A minibinder against small ribosomal subunit protein bS6

The binder covered a face of the β-sheet of small ribosomal subunit protein bS6 from Fusobacteriales, along with an adjoining loop. This surface is largely hydrophobic, with charged residues around it. All structures and binding effects described here were predicted rather than measured.

Target sequence: MRKYEIMYIINPTVLEEGREELVNQVNALLTSNGATIAKTEKWGERKLAYPIDKKKSGFYVLTTFEIDGTKLAEVESKLNIMESVMRYIVVKQD

Starting binder, 65 residues: QKPYDMIFKLAYKRAKQIIKGFKKPEAIKELKKLKDEFVENLAVDEETMTPFYNEMIKVVEKELQ

The two are predicted to dock like this:
Amino acid sequence: MRKYEIMYIINPTVLEEGREELVNQVNALLTSNGATIAKTEKWGERKLAYPIDKKKSGFYVLTTFEIDGTKLAEVESKLNIMESVMRYIVVKQD
Amino acid sequence: QKPYDMIFKLAYKRAKQIIKGFKKPEAIKELKKLKDEFVENLAVDEETMTPFYNEMIKVVEKELQ
């Protein structure tokens, strides 16, 4: 079990209720792969340095969790098909 | 400015792991990869990430002989 952070950007066209659901879906994806969620921080809508999918802003979320690192490939494969997640990065904590 | 503060916090965490976990040639390669990933995946401009990368390269040159 190792500690990780994921930052992901939600499409700004997703309304507040849809954003809450999407955050819950990402956390459920993590826990279904054996993760323990430490915290989730909703940083809100932020201007992008360059457009993604013709959008000039995105809703940033930071989630800190612990998972067996061998499960990250499955998590990322599922994140890649979540249409409303425009981008994400997973960073290993020490 | 707030998104960049949090993004740099993440970048520094990863950079520290790279510096501790790799020999000099691989550390430089991984730090360039880190910069490119943050630019592409977190929509951070390259002008913002280049000074961070240059700072980390200086640390590598000093510490990893």

The binder's first helix laid Met6 and Leu10 against target Met7 and Leu62. Its second set Phe38 and Leu42 on target Ile89, and the following loop met target Leu48 through Ile52. Each design was made from the best so far, the template, and compared with it.

With Pro3Leu+Lys13Arg, the binder was predicted to grip far better. Proline had touched only target Arg46, whereas leucine also reached Met7, Trp43 and Tyr60. Arg13 kept the salt bridge to target Glu5 and added contact with Gln93. Fuller hydrophobic coverage plausibly helped, though neither change was isolated. This became the template.

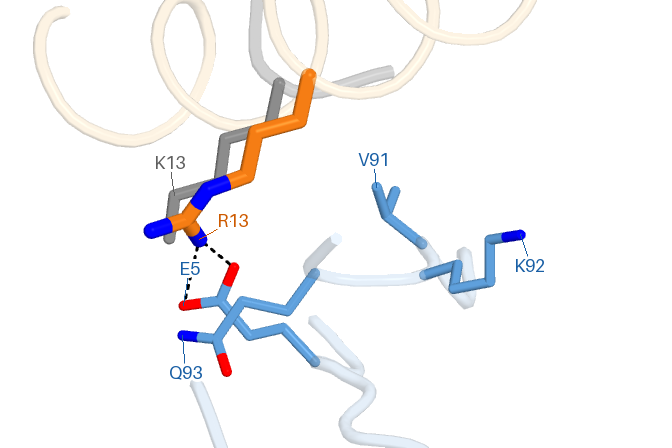
Lys13Arg near target Glu5 and Gln93, with the old side chain gray, the new orange and target residues blue. Throughout, dashed lines are the polar contacts of just the one model drawn; the discussion ignores those that don't recur across predictions.

For Lys2Trp+Arg14Phe, the computed verdict was a far poorer binder. Lys2 had rested on target Trp43, and Arg14 had hydrogen-bonded to the backbone of target Val90. A phenyl ring cannot make that bond, but no reliable pose emerged to show what either aromatic did.

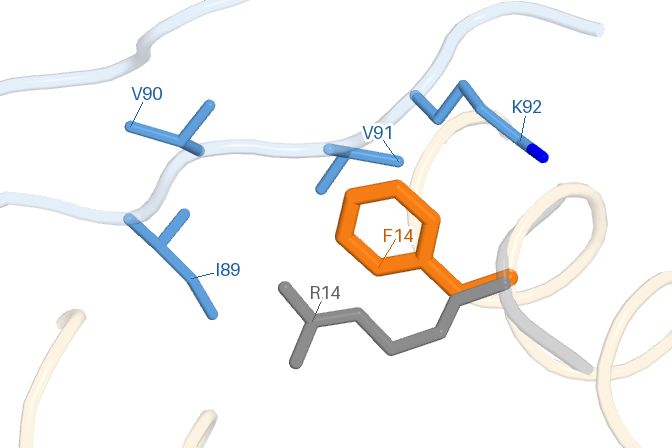
Arg14Phe laid onto the template's pose, near target Val90 and Val91.

Once Arg14Met+Ala43Gly was in the sequence, predicted affinity was much lower. Met14 still touched target Val91 but lacked the bond to Val90. Gly43 kept the backbone bond to target Ala49 while losing the packing against Leu48 and Tyr50. Binder Met6 and Ile7 also left target Met7, so the damage could not be pinned on one contact.

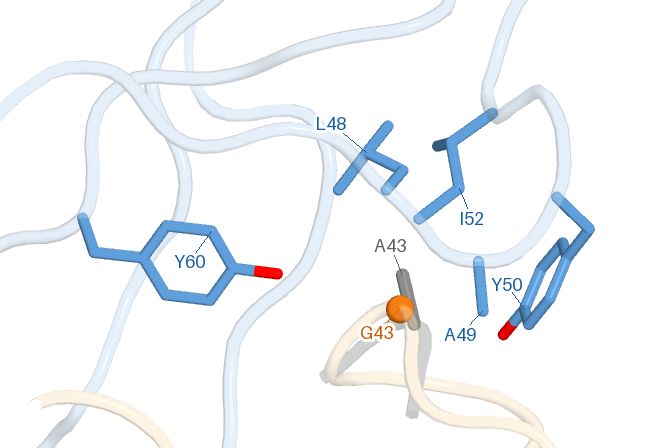
Ala43Gly beside target Leu48, Ala49 and Tyr50.

Leu10Ser+Val44Leu was notable for greatly impairing modelled binding. Serine traded leucine's packing against target Glu5, Met7 and Val91 for hydrogen bonds to Glu5 and Gln93, while position 44 stayed peripheral. Polar bonds were probably poor compensation for lost hydrophobic burial.

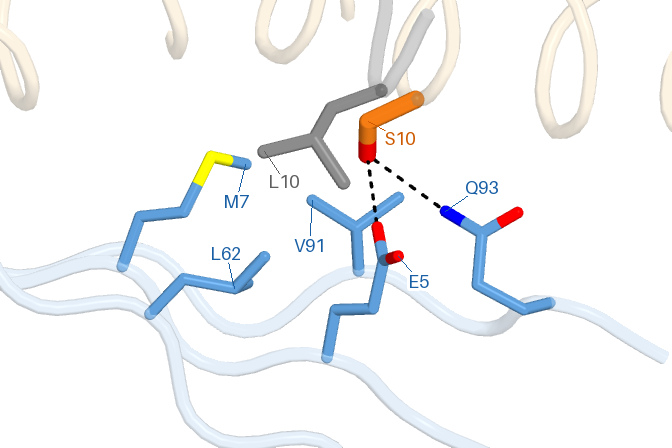
Leu10Ser among target Glu5, Met7, Val91 and Gln93.

With Lys2Ser+Met6Gln+Gly21Glu+Ala43Pro, the predicted grip improved. Proline, lacking an amide hydrogen, gave up the bond to target Ala49 but touched Ile52 as well as Leu48 and Tyr50, and may have stiffened the binder's loop. Gln6 kept methionine's partners, Ser2 only grazed target Trp43, and position 21 stayed off the interface. All four changes were carried forward.

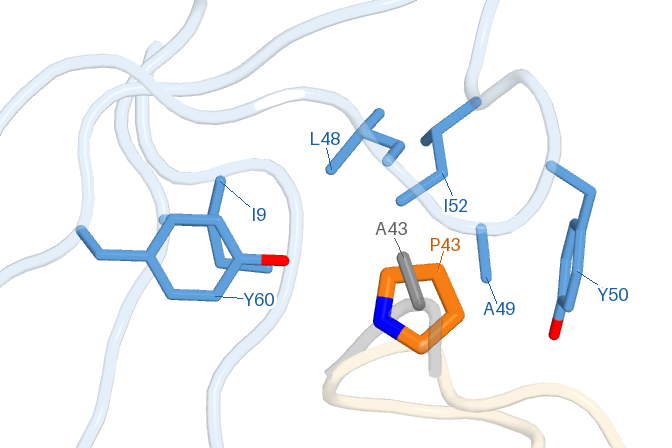
Ala43Pro beside target Leu48, Ala49, Tyr50 and Ile52.

The prediction for Ile7Leu+Phe38Arg+Asn41Asp+Asp45Ser was a much weaker binder, which could not be placed with confidence. Ile7 had contacted target Met7 and Phe38 target Ile89, while the other two were marginal. Putting a charge against hydrophobic Ile89 seemed the likeliest problem.

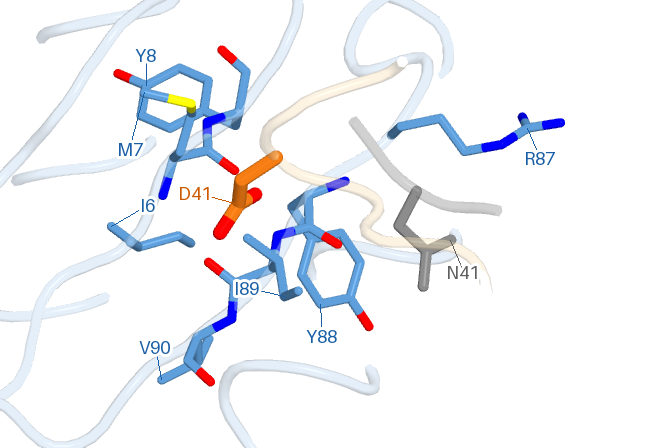
Asn41Asp laid onto the template's pose, near target Arg87, Tyr88 and Ile89.

After Ser2Asn+Leu10Ser+Phe38Leu+Leu42Ile went in, computed affinity fell sharply and the pose became uncertain. Leu10, Phe38 and Leu42 had together covered target Met7, Leu62, Ile89 and Val91. Shrinking or reshaping all three presumably spoiled the fit to the sheet.

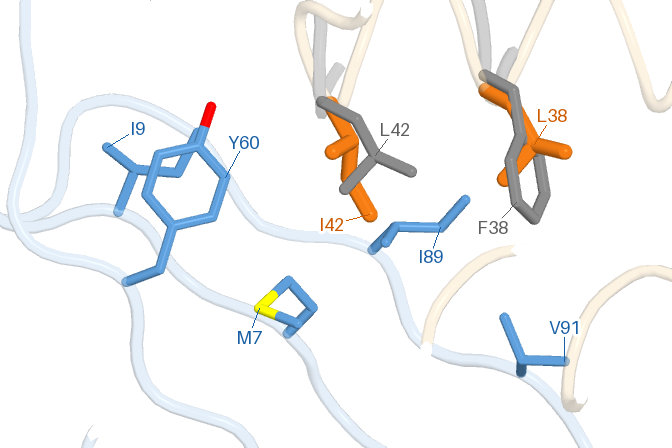
Leu42Ile+Phe38Leu near target Met7, Tyr60 and Ile89.

Gln1Leu+Pro43Lys merited a look because it impaired predicted binding. Lys43 restored the backbone bond to target Ala49 but lost Ile52 and brought a positive charge close to Arg87. That repulsion may have outweighed a new salt bridge from binder Glu40 to the same arginine. Position 1 still only brushed target Trp43.

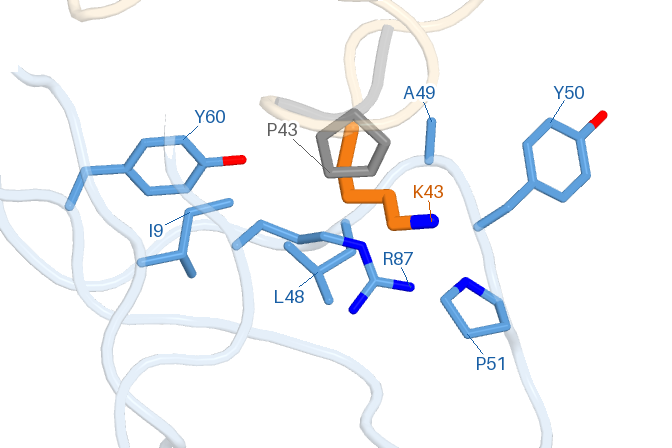
Pro43Lys near target Ala49, Tyr50 and Arg87.

With Ser2Met+Glu37Arg+Phe38Val, the binder was expected to hold far less well. Glu37 and Phe38 had both leaned on target Ile89. Valine is shorter than phenylalanine and less comfortable in a helix, and the neighbouring charge was reversed, but without a dependable pose these remained guesses at the cause.

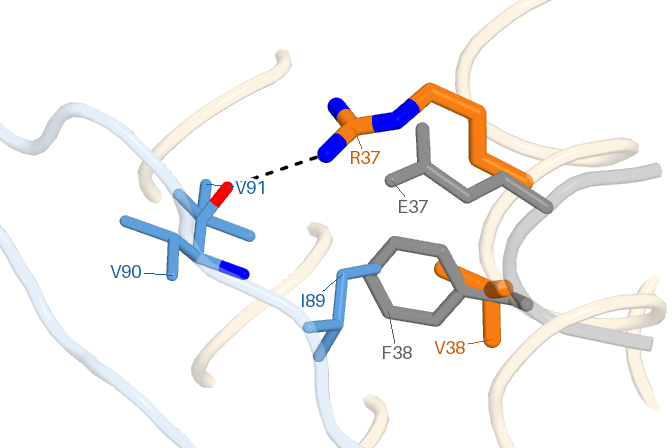
Glu37Arg+Phe38Val near target Ile89, Val90 and Val91.

Phe38Tyr+Pro43Ala came out as a far poorer binder in the prediction, with no trustworthy placement. Alanine had served at position 43 in earlier templates, so suspicion fell on tyrosine's hydroxyl, which could be costly to bury near target Ile89. Losing proline's packing might also have contributed.

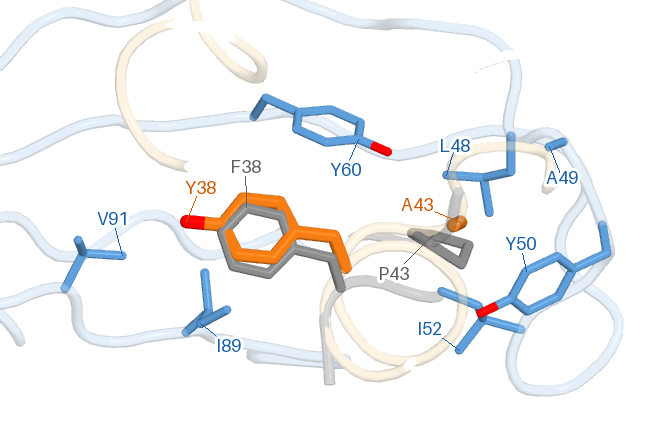
Pro43Ala+Phe38Tyr with target Leu48, Tyr50, Ile52 and Ile89.

Once Ser2Ile+Leu10Lys+Leu42Thr was introduced, modelled affinity was far lower and the binding geometry unresolved. Both leucines had pressed against target Met7. A charged lysine and a small, polar threonine were probably ill suited to covering that greasy patch.

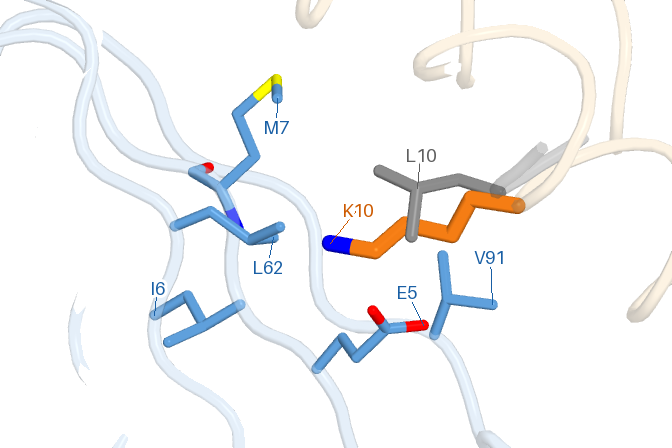
Leu10Lys laid onto the template's pose, near target Glu5, Met7 and Val91.

Lys9Arg+Glu40Tyr+Asp45Ser was notable for improving predicted binding. Lys9 had lacked a steady partner, but Arg9 took over the salt bridge to target Glu5 from binder Arg13. Where Glu40 had only skimmed target Arg87, Tyr40 packed against it, as aromatic rings often do with arginine, and bonded to it through the binder's backbone. Ser45 stayed marginal, and Gln6 lost target Met7 and Leu62. The three changes entered the template together.

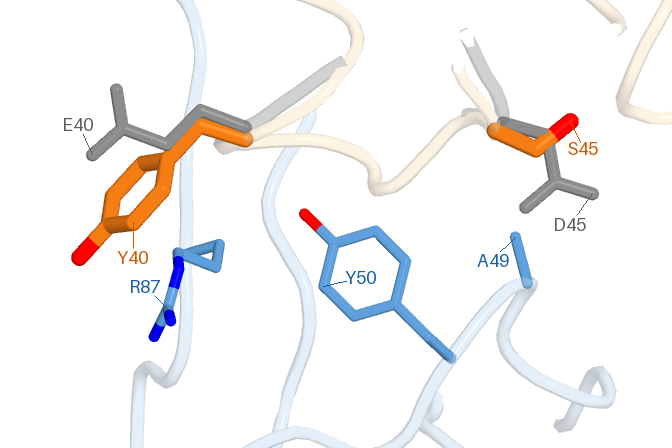
Glu40Tyr+Asp45Ser near target Ala49, Tyr50 and Arg87.

With Gln1Glu+Arg13Ser+Arg14Leu+Leu42Ile, the computed grip was far worse, and no pose was convincing. The arginines had hydrogen-bonded to the target backbone at Gln93 and Val90, and Leu42 had sat against target Met7 and Ile89. Lost bonds, an awkward β-branch at position 42, or both could have been responsible.

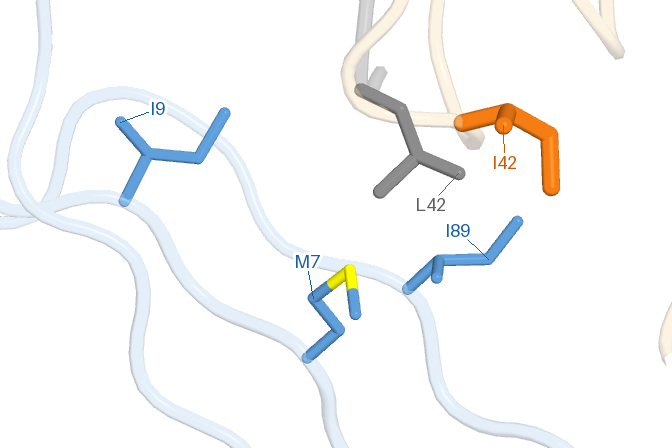
Leu42Ile laid onto the template's pose, near target Met7, Ile9 and Ile89.

For Lys29Arg+Pro43Gly, the predicted verdict was a roughly equivalent binder, and the template stayed. Position 29 had no steady target contact. Glycine surrendered proline's packing but regained the backbone bond to target Ala49, while binder Leu3 picked up target Trp43 and binder Glu37 met target Ile89. Since glycine had earlier accompanied a large loss, its effect probably depended on context.

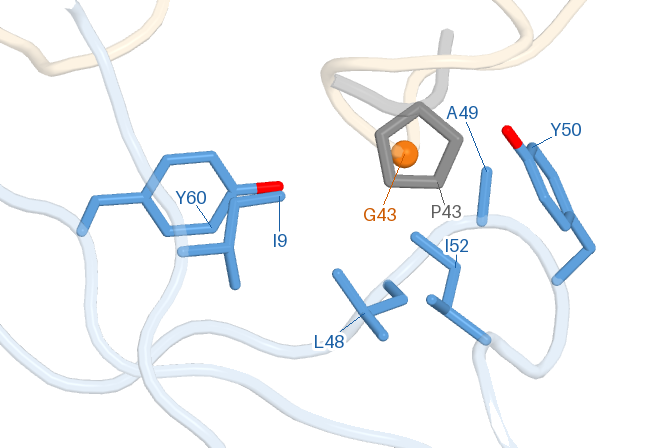
Pro43Gly beside target Leu48, Ala49, Tyr50 and Ile52.

After Arg14Met+Gln17Asn+Tyr40Arg+Ile57Leu went in, expected affinity was essentially unchanged, and nothing was kept. Met14 retained target Val91 without the Val90 bond, Asn17 preserved the bond to target Lys92's backbone, and Leu57 lay off the interface. Arg40 replaced tyrosine's contacts with a like charge beside target Arg87. The contacts did not explain why this cost so little.

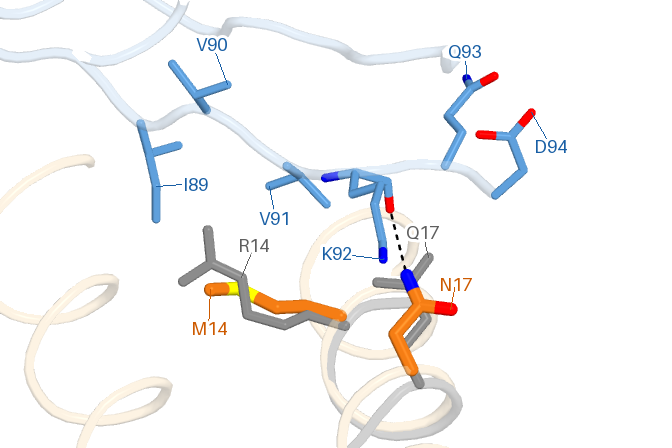
Gln17Asn+Arg14Met near target Val90, Val91 and Lys92.

Tyr4Phe+Val39Leu+Asn41Ser merited a look because it weakened modelled binding. Phe4 lost only a glancing touch on target Ala49, Leu39 kept the backbone bond to target Tyr50, and Ser41 gained packing against target Ile89. Nothing there accounted for the decline.

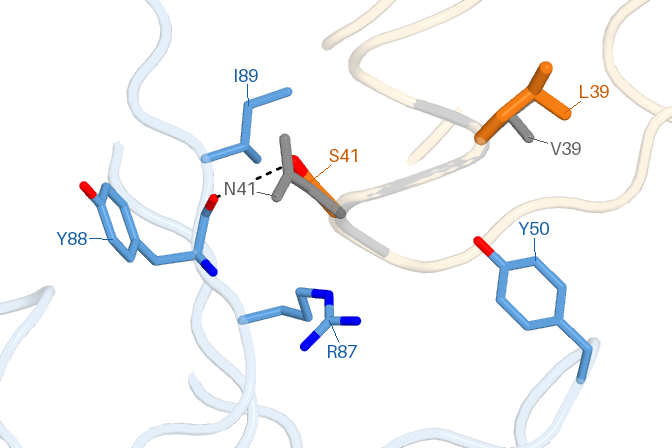
Asn41Ser+Val39Leu near target Tyr50, Arg87 and Ile89.

With Gln6Met+Arg9Asn+Arg13Thr+Asn41Met, the binder was predicted to grip much more weakly. Met6 recovered target Met7 and Leu62, and Met41 settled against target Arg87 and Tyr88. However, Asn9 lost the salt bridge to target Glu5, and Thr13 exchanged its hold on target Gln93 for contact with Val91. Extra packing apparently could not replace those polar links.

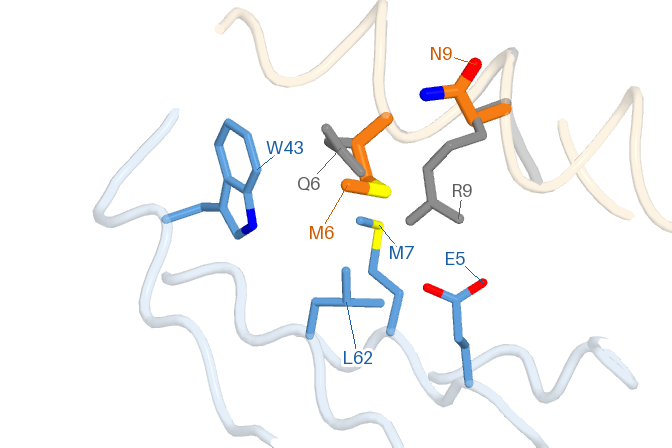
Gln6Met+Arg9Asn near target Glu5, Met7, Trp43 and Leu62.

Gln1Trp+Leu10Met+Arg13Thr was computed to be about as good a binder as the template, and was not adopted. Trp1 reached target Trp43, and Met10 kept leucine's contacts with target Glu5, Met7 and Val91. Thr13 touched target Gln93 without the hydrogen bond, suggesting that Arg13 was dispensable here, with Arg9 still present.

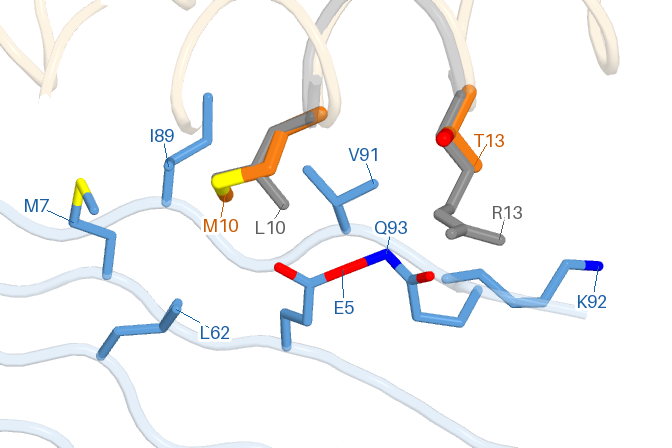
Leu10Met+Arg13Thr among target Glu5, Met7, Val91 and Gln93.

The best design overall was the template completed by Lys9Arg+Glu40Tyr+Asp45Ser, which also carried Pro3Leu+Lys13Arg and Lys2Ser+Met6Gln+Gly21Glu+Ala43Pro. It had a confidently modelled interface and was predicted to bind far better than the start.

Final binder: QSLYDQIFRLAYRRAKQIIKEFKKPEAIKELKKLKDEFVYNLPVSEETMTPFYNEMIKVVEKELQ

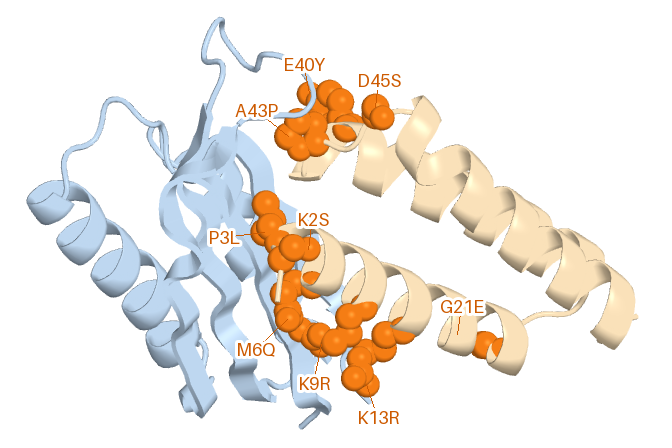
The final complex, with the target pale blue, the binder pale orange and side chains that differ from the start as orange spheres.

The predictions favored hydrophobic coverage of target Met7, Ile89 and Val91 by binder Leu3, Ile7, Leu10, Phe38 and Leu42. Methionine was tolerated at position 10, but every design with serine or lysine there, or with Phe38 or Leu42 replaced, fared far worse, although always alongside other changes.

Around that core, they favored an arginine at binder position 9 or 13 paired with target Glu5, and a compact residue at 43, proline in the best design, against the target's Leu48 to Ile52 loop. Binder Tyr40 on target Arg87 and the bonds from binder Arg13 and Arg14 to the target backbone seemed more negotiable. They argued against polar side chains in the core, leaving target Glu5 without a positive partner, and placing lysine at binder position 43 beside target Arg87.